# A nanobody against the helix and strand of OLC1v1023494C1

The starting design was a 125-residue nanobody modelled against OLC1v1023494C1, a protein from Oldenlandia corymbosa var. corymbosa. Every structure and outcome here was computed, and none came from a binding experiment.

Target sequence, possibly a single domain of the protein: MRQKVVIKVVSMSDHKTRKKALKTVVSCFGVDSIALQGESKDKIEVIGEGMDAVTITKSLRKNVGHAEIVNLGPVD

Starting nanobody: QVQLQESGGGLVQAGGSLRLSCAASGGTISTYSMGWFRQAPGKEREFVAASSSSGGRTYYADSVRGRFTISRDNAKNTVYLEMNSLKPEDTAVYYCAAADVPGGGISHDLVIDFWGQGTQVTVSS

Computed backbone of the complex, before any changes:
């Protein structure tokens, strides 16, 4: 079953940070696609199967900085 | 460092097929996630397909799933996109892409490290 996770990440206005955040997420298990959301493009929408939202968030905190899950649920 | 060169584009009638090739030089594709993006006039570049560096996983945009097949031949350092049941809306410049990530869907152009120069695909009705 496909899931959607939305994660808010700090400092996404910085181009290097944005690239690092997206590369971090796409490297995690089960990620099929990624997109940026929000007016400031500070949220990463992640769609996939078998993803562990906690593990993705921990990887972002380790590699990038503060990150928090703001939405988690099935894809319509 | 890695250079990508696409070929195989052209004019084809709707319902037809094309096979695109992407030859890599200056590095081996075996360590990269490889993919295809496309850009139609007046639109943003969009993801088409990807093949992970390991595990053999493939990923497709919903608009091409079931019609397009990505494959790779590491021995020839080449990536292919087989396009079947082509539609006029598939008309675009197609770009080969490489990303230094272990796997996953490389569906955003910011994760791409190396781009090809593009090959035009035109699908007439």
């Amino acid at each position: 079953m496909r899931q959607k996770v939305v994660i808010k990440v700090v400092s996404m206005s910085d181009h290097k940070t944005r690239k690092k955040a997206l590369k971090t997420v796409v490297s995690c298990f089960g990620v099929d696609s990624i997109a940026l959301q929000g007016e400031s493009k500070d949220k990463i929408e992640v769609i996939g199967e078998g993803m562990d939202a906690v593990t993705i968030t921990k990887s972002l905190r380790k590699n990038v900085g503060h990150a928090e899950i703001v939405n988690l649920g099935p894809v319509d | 460092q890695v250079q990508l060169q696409e070929s195989g584009g052209g004019l084809v009638q709707a319902g037809g097929s094309l096979r695109l090739s992407c030859a890599a030089s200056g590095g081996t594709i075996s360590t990269y996630s490889m993919g295809w993006f496309r850009q139609a006039p007046g639109k943003e570049r969009e993801f088409v397909a990807a093949s992970s560096s390991s595990g053999g996983r493939t990923y497709y945009a919903d608009s091409v799933r079931g019609r397009f097949t990505i494959s790779r031949d590491n021995a020839k350092n080449t990536v292919y996109l087989e396009m079947n049941s082509l539609k006029p809306e598939d008309t675009a410049v197609y770009y080969c892409a490489a990303a230094d990530v272990p796997g996953g869907g490389i569906s955003h152009d910011l994760v791409i490290d190396f781009w090809g120069q593009g090959t035009q695909v035109t699908v007439s009705s």

Residues are numbered sequentially along each chain, not by an antibody scheme.

The nanobody laid its CDR3 loop across a target helix and a neighbouring strand. On the helix side, its V101, P102, H108, L110 and V111 covered a surface running from target H15 to S27, while its D113 formed a salt bridge with target K23. Along the strand and adjoining loop, binder S107 and G105 hydrogen-bonded to the backbone of target I34 and V31. From CDR2, R57 paired with the charge of target D32, and Y59 rested against the same residue.

Each mutant was compared with the reference, the best design up to that point, which was initially the starting nanobody.

## The CDR3 glycines and the contacts at target D32 and K23

The first mutant combined Y59F, G103D and G105V, and it underperformed the reference in silico. F59 still lay against target D32, and position 103 had no steady contact before or after. V105 only grazed target V26, V31 and D32, without the backbone hydrogen bond that glycine had made to V31. Binder R57 gained a bond to that backbone, while P102 lost its contact with target S27. A branched valine may have fitted the loop poorly, but the three swaps could not be judged separately.

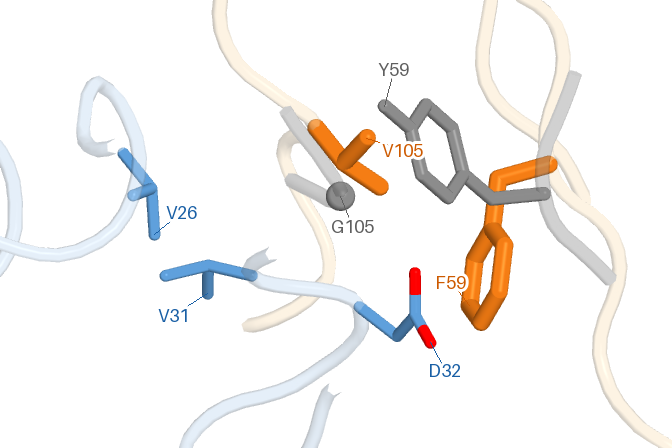
G105V and Y59F near target V26, V31 and D32, with old side chains in gray, new ones in orange and target residues in blue. Dashes in these pictures mark polar contacts in a single prediction; a bond that most other predictions lack is treated as absent in the text.

D113L underperformed by a wide margin in silico. Leucine is close to aspartate in size but has no charge to pair with target K23, and the mutant had no reliable modelled placement. The lost salt bridge was the likely cause.

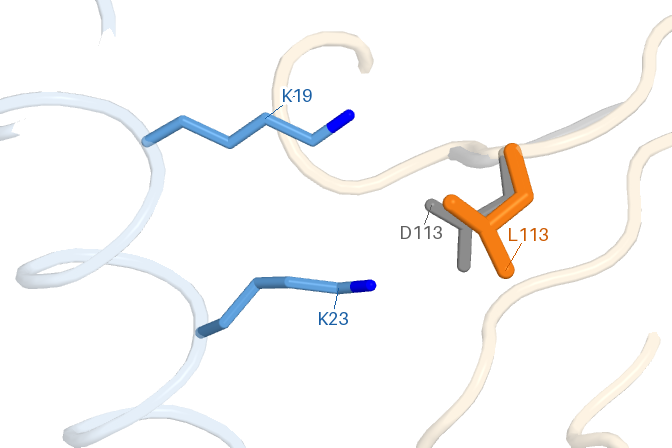
D113L laid onto the earlier pose, beside target K19 and K23.

With G103A, the design fell short of the reference in the predictions. Neither residue touched the target steadily, yet binder R57 and Y59 lost their contacts with target D32, and G105 lost its bond to V31. Glycine can adopt backbone angles that other residues resist, so even an added methyl group may have reshaped the loop.

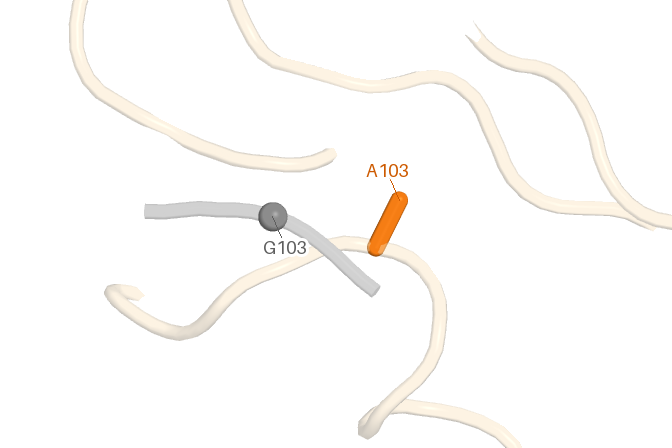
G103A, with the old binder laid onto the new pose and no target residue close enough to draw.

The D113S mutant also underperformed heavily in silico. Serine is polar, but it is short and neutral, and no convincing pose emerged. Together with the leucine result, this suggested that target K23 called for a negative partner and that polarity alone was not enough.

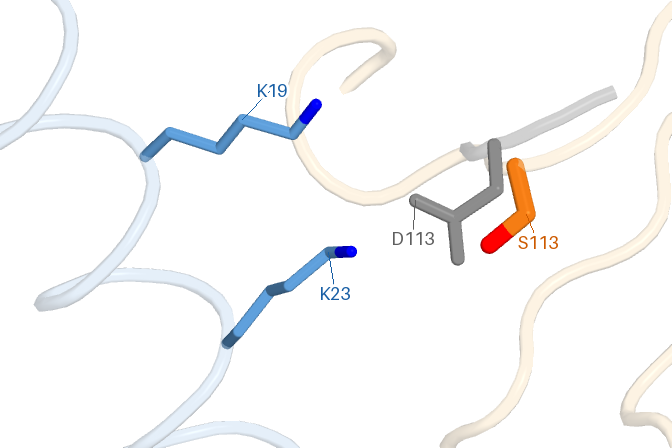
D113S with target K19 and K23.

G104W scored below the reference in silico. Glycine had brushed target V26 and V31, and the far larger tryptophan merely brushed those and D32. Meanwhile, binder S107 stopped packing against target S33. The ring apparently found no pocket and may have disturbed the nearby strand contact.

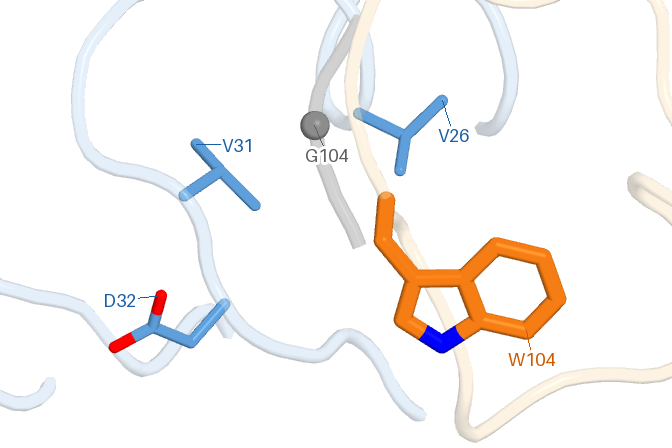
G104W near target V26, V31 and D32.

G105D brought a steep drop in computed performance. Glycine had bonded backbone to backbone with target V31, whereas the mutant could not be placed with confidence. Such a bond needs a close approach, which an added side chain may obstruct, as valine perhaps had earlier. Aspartate would also bring a negative charge near target D32.

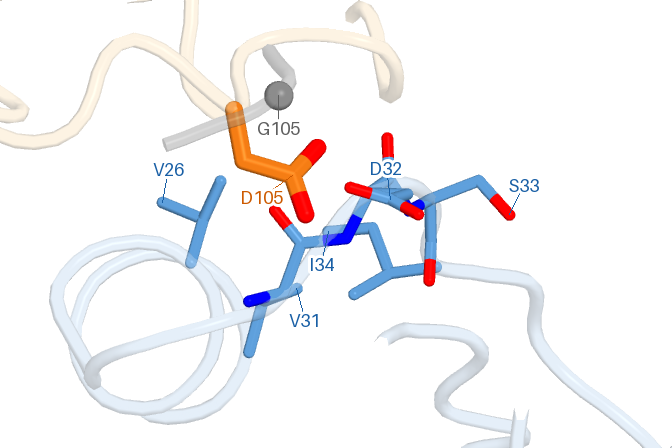
G105D laid onto the earlier pose, with target V26, V31, D32, S33 and I34.

Y59L fell far behind the reference in silico. The flat tyrosine ring had rested on target D32, and with a branched, nonpolar leucine in its place, the complex had no dependable pose. Leucine may have been a poor neighbour for this charged site, though the contacts did not explain so large a loss.

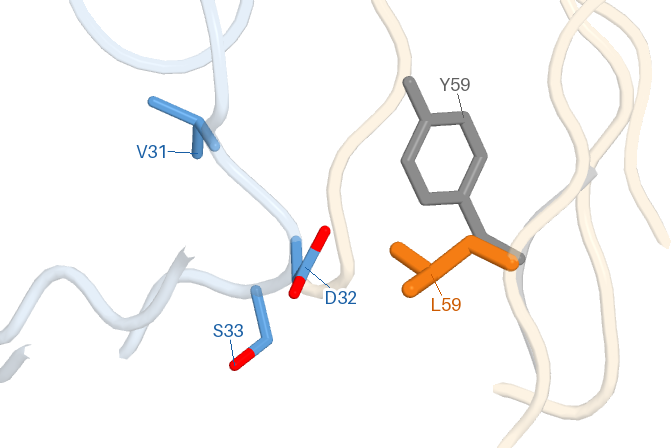
Y59L laid onto the earlier pose, near target V31, D32 and S33.

## The CDR3 rim and position 59 in CDR2

P102A outperformed the reference in silico and replaced it. Proline had packed against target S27, which alanine only skimmed, so extra contact did not account for the gain. Proline restricts the backbone, and removing it may have let CDR3 settle more comfortably.

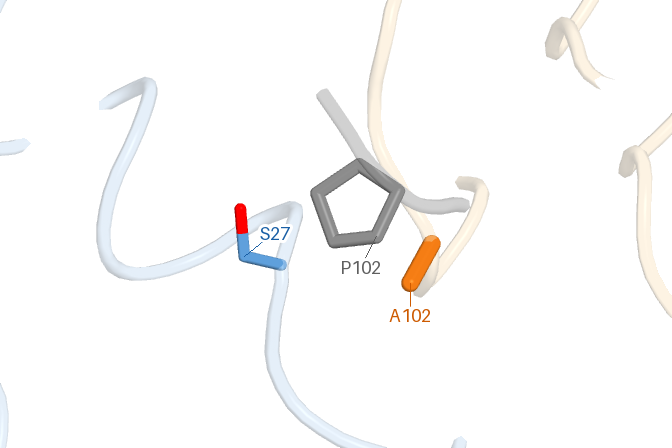
P102A beside target S27.

Adding Y59N, V101E and D109P together gave a mutant that outperformed the P102A reference in silico, and all three swaps were carried forward. N59 kept the packing against target D32 and added a hydrogen bond to its backbone, something an amide side chain is well suited to do. E101 still lay against target V26 but lacked valine's contact with K23. Position 109 had no steady target contact as either aspartate or proline. This mutant alone could not show which swap helped.

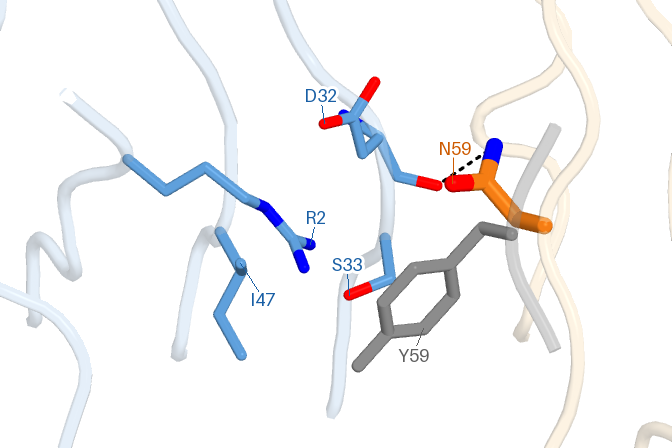
Y59N among target R2, D32, S33 and I47.

The reversal N59Y underperformed the new reference in silico. Tyrosine packed on target D32 without bonding to its backbone. CDR3 contacts shifted as well: binder D100, E101 and G103 gained hydrogen bonds involving backbone atoms with target K23, S27 and V26, respectively, while E101 stopped packing on V26. These new bonds did not make up for the swap. Because only position 59 had changed, the comparison showed that the predictions preferred asparagine to tyrosine in this background.

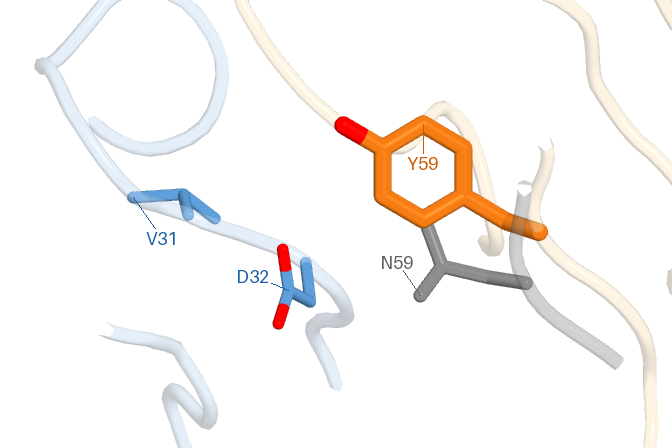
N59Y beside target V31 and D32.

N59L likewise trailed the reference in silico. Leucine retained the packing against target D32 but could not form asparagine's hydrogen bond. It had now fared poorly in two backgrounds, suggesting that a projecting hydrocarbon side chain did not suit this spot.

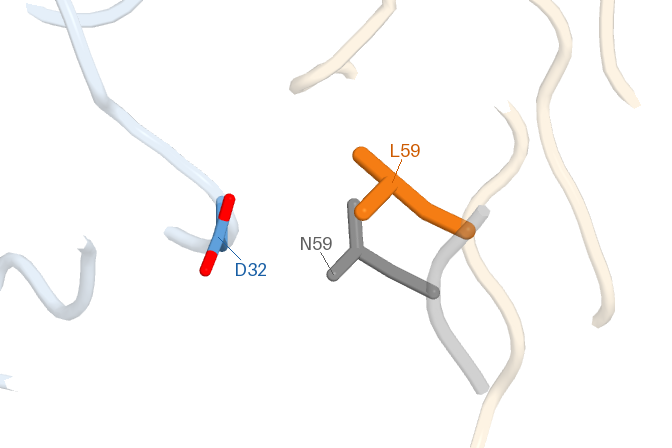
N59L beside target D32.

## CDR3 against the helix face and the strand

Computed performance fell sharply with V111E. Valine had sat against target L22, V26 and K23, and the glutamate mutant yielded no trustworthy pose. A nearby lysine can make an acid look attractive, but this position also faced two hydrophobic residues. The cost of burying a charge there probably outweighed any attraction to K23.

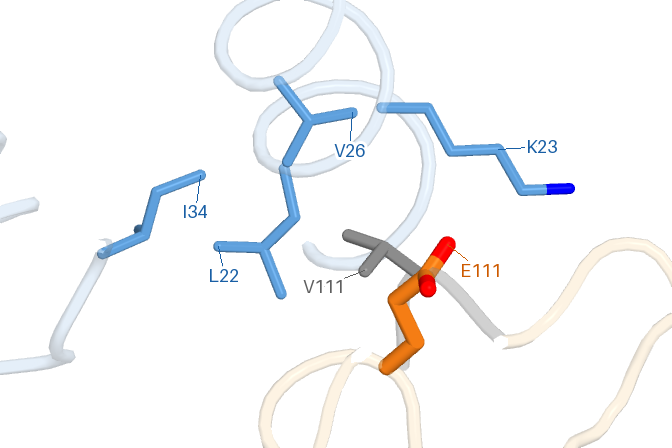
V111E with target L22, K23, V26 and I34.

S107M underperformed severely in silico. The small serine had nestled against target S33 and hydrogen-bonded to the backbone of I34, while methionine left the binding pose uncertain. Its longer side chain has no hydroxyl, so both crowding and lost hydrogen bonding were plausible causes.

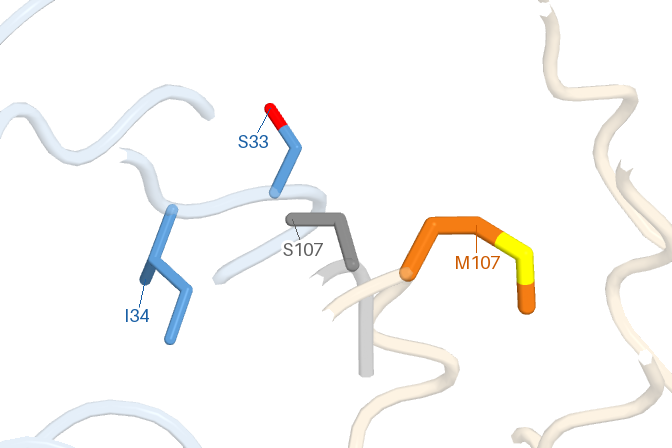
S107M beside target S33 and I34.

The L110N mutant was another that lagged far behind in silico. Leucine had covered target H15, R18 and L22, and no clear placement was found with asparagine. Even charged residues such as arginine offer a hydrocarbon stretch to pack against, and a shorter, polar amide was probably a poor match for that surface and for L22.

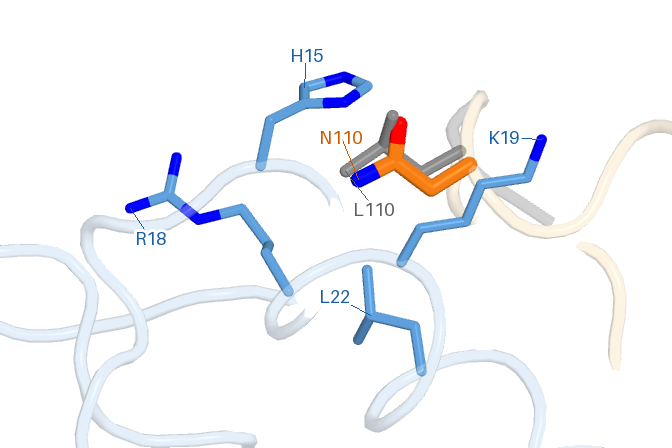
L110N laid onto the earlier pose, with target H15, R18, K19 and L22.

## The edges near target V26 and D32

G103S underperformed the reference in silico. In this background, glycine only just reached target V31, whereas serine made a hydrogen bond to the backbone of V26. As with alanine earlier, a small side chain did worse than none, which suggested that glycine's freedom to shape the loop mattered more than a new bond.

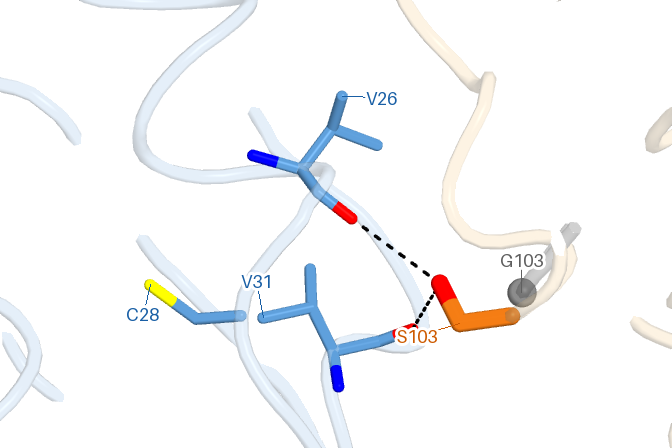
G103S near target V26, C28 and V31.

N59P performed about level with the reference in silico, so asparagine was retained. Proline touched target D32 only lightly and made no hydrogen bond to it, which argued against that bond being essential. Asparagine and proline are both more compact than leucine or tyrosine, and a modest footprint may have been their shared advantage.

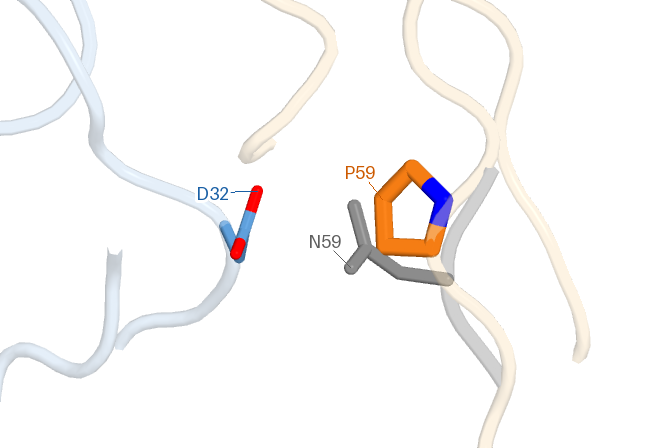
N59P beside target D32.

E101A outperformed the reference in silico and was kept. Glutamate had packed against target V26, which alanine scarcely reached. Removing a charge from beside a hydrophobic residue may have helped, or the loop may simply have preferred less bulk. As at position 102, lighter contact accompanied a better prediction.

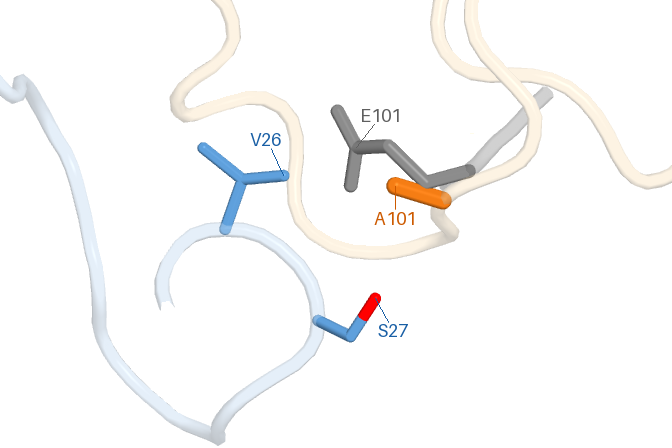
E101A near target V26 and S27.

## The whole interface

The best design overall carried Y59N, V101A, P102A and D109P, and it outperformed the starting nanobody by a large margin in silico. D109P was never tested alone, so its contribution remained unknown.

Final nanobody: QVQLQESGGGLVQAGGSLRLSCAASGGTISTYSMGWFRQAPGKEREFVAASSSSGGRTNYADSVRGRFTISRDNAKNTVYLEMNSLKPEDTAVYYCAAADAAGGGISHPLVIDFWGQGTQVTVSS

Its confidently predicted interface kept both salt bridges and the backbone contacts at target V31 and I34. Binder R57 also packed against target G30 and bonded to its backbone, and V111 made a backbone hydrogen bond with K23. N59 packed on target D32 without the earlier hydrogen bond, while L110 covered R18 and L22. Framework R65 lay close to target R2, a possible repulsion that no swap explored.

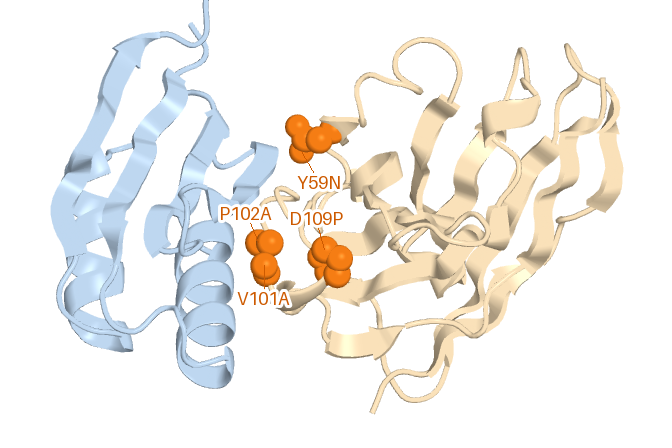
The final complex, with the target in pale blue, the binder in pale orange and side chains that differ from the start as orange spheres.

## What this target wants from a binder

The predictions favored hydrophobic side chains at binder positions 110 and 111 against the helix face around target L22 and V26, with an acid at 113 to meet target K23. Along the strand and its adjoining loop, they favored a small hydrogen-bonding residue at 107 and glycine at 105. Binder R57, paired with target D32, and H108, against target L22 and I34, also carried the modelled interface, although neither was varied.

Around that core, the predictions preferred small residues: glycine at 103 and 104, alanine at 101 and 102, and a compact asparagine or proline at 59. They argued against neutralizing position 113, putting polar or charged groups at 110 or 111, lengthening the side chain at 107, placing leucine at 59, or giving up the CDR3 glycines for extra contact.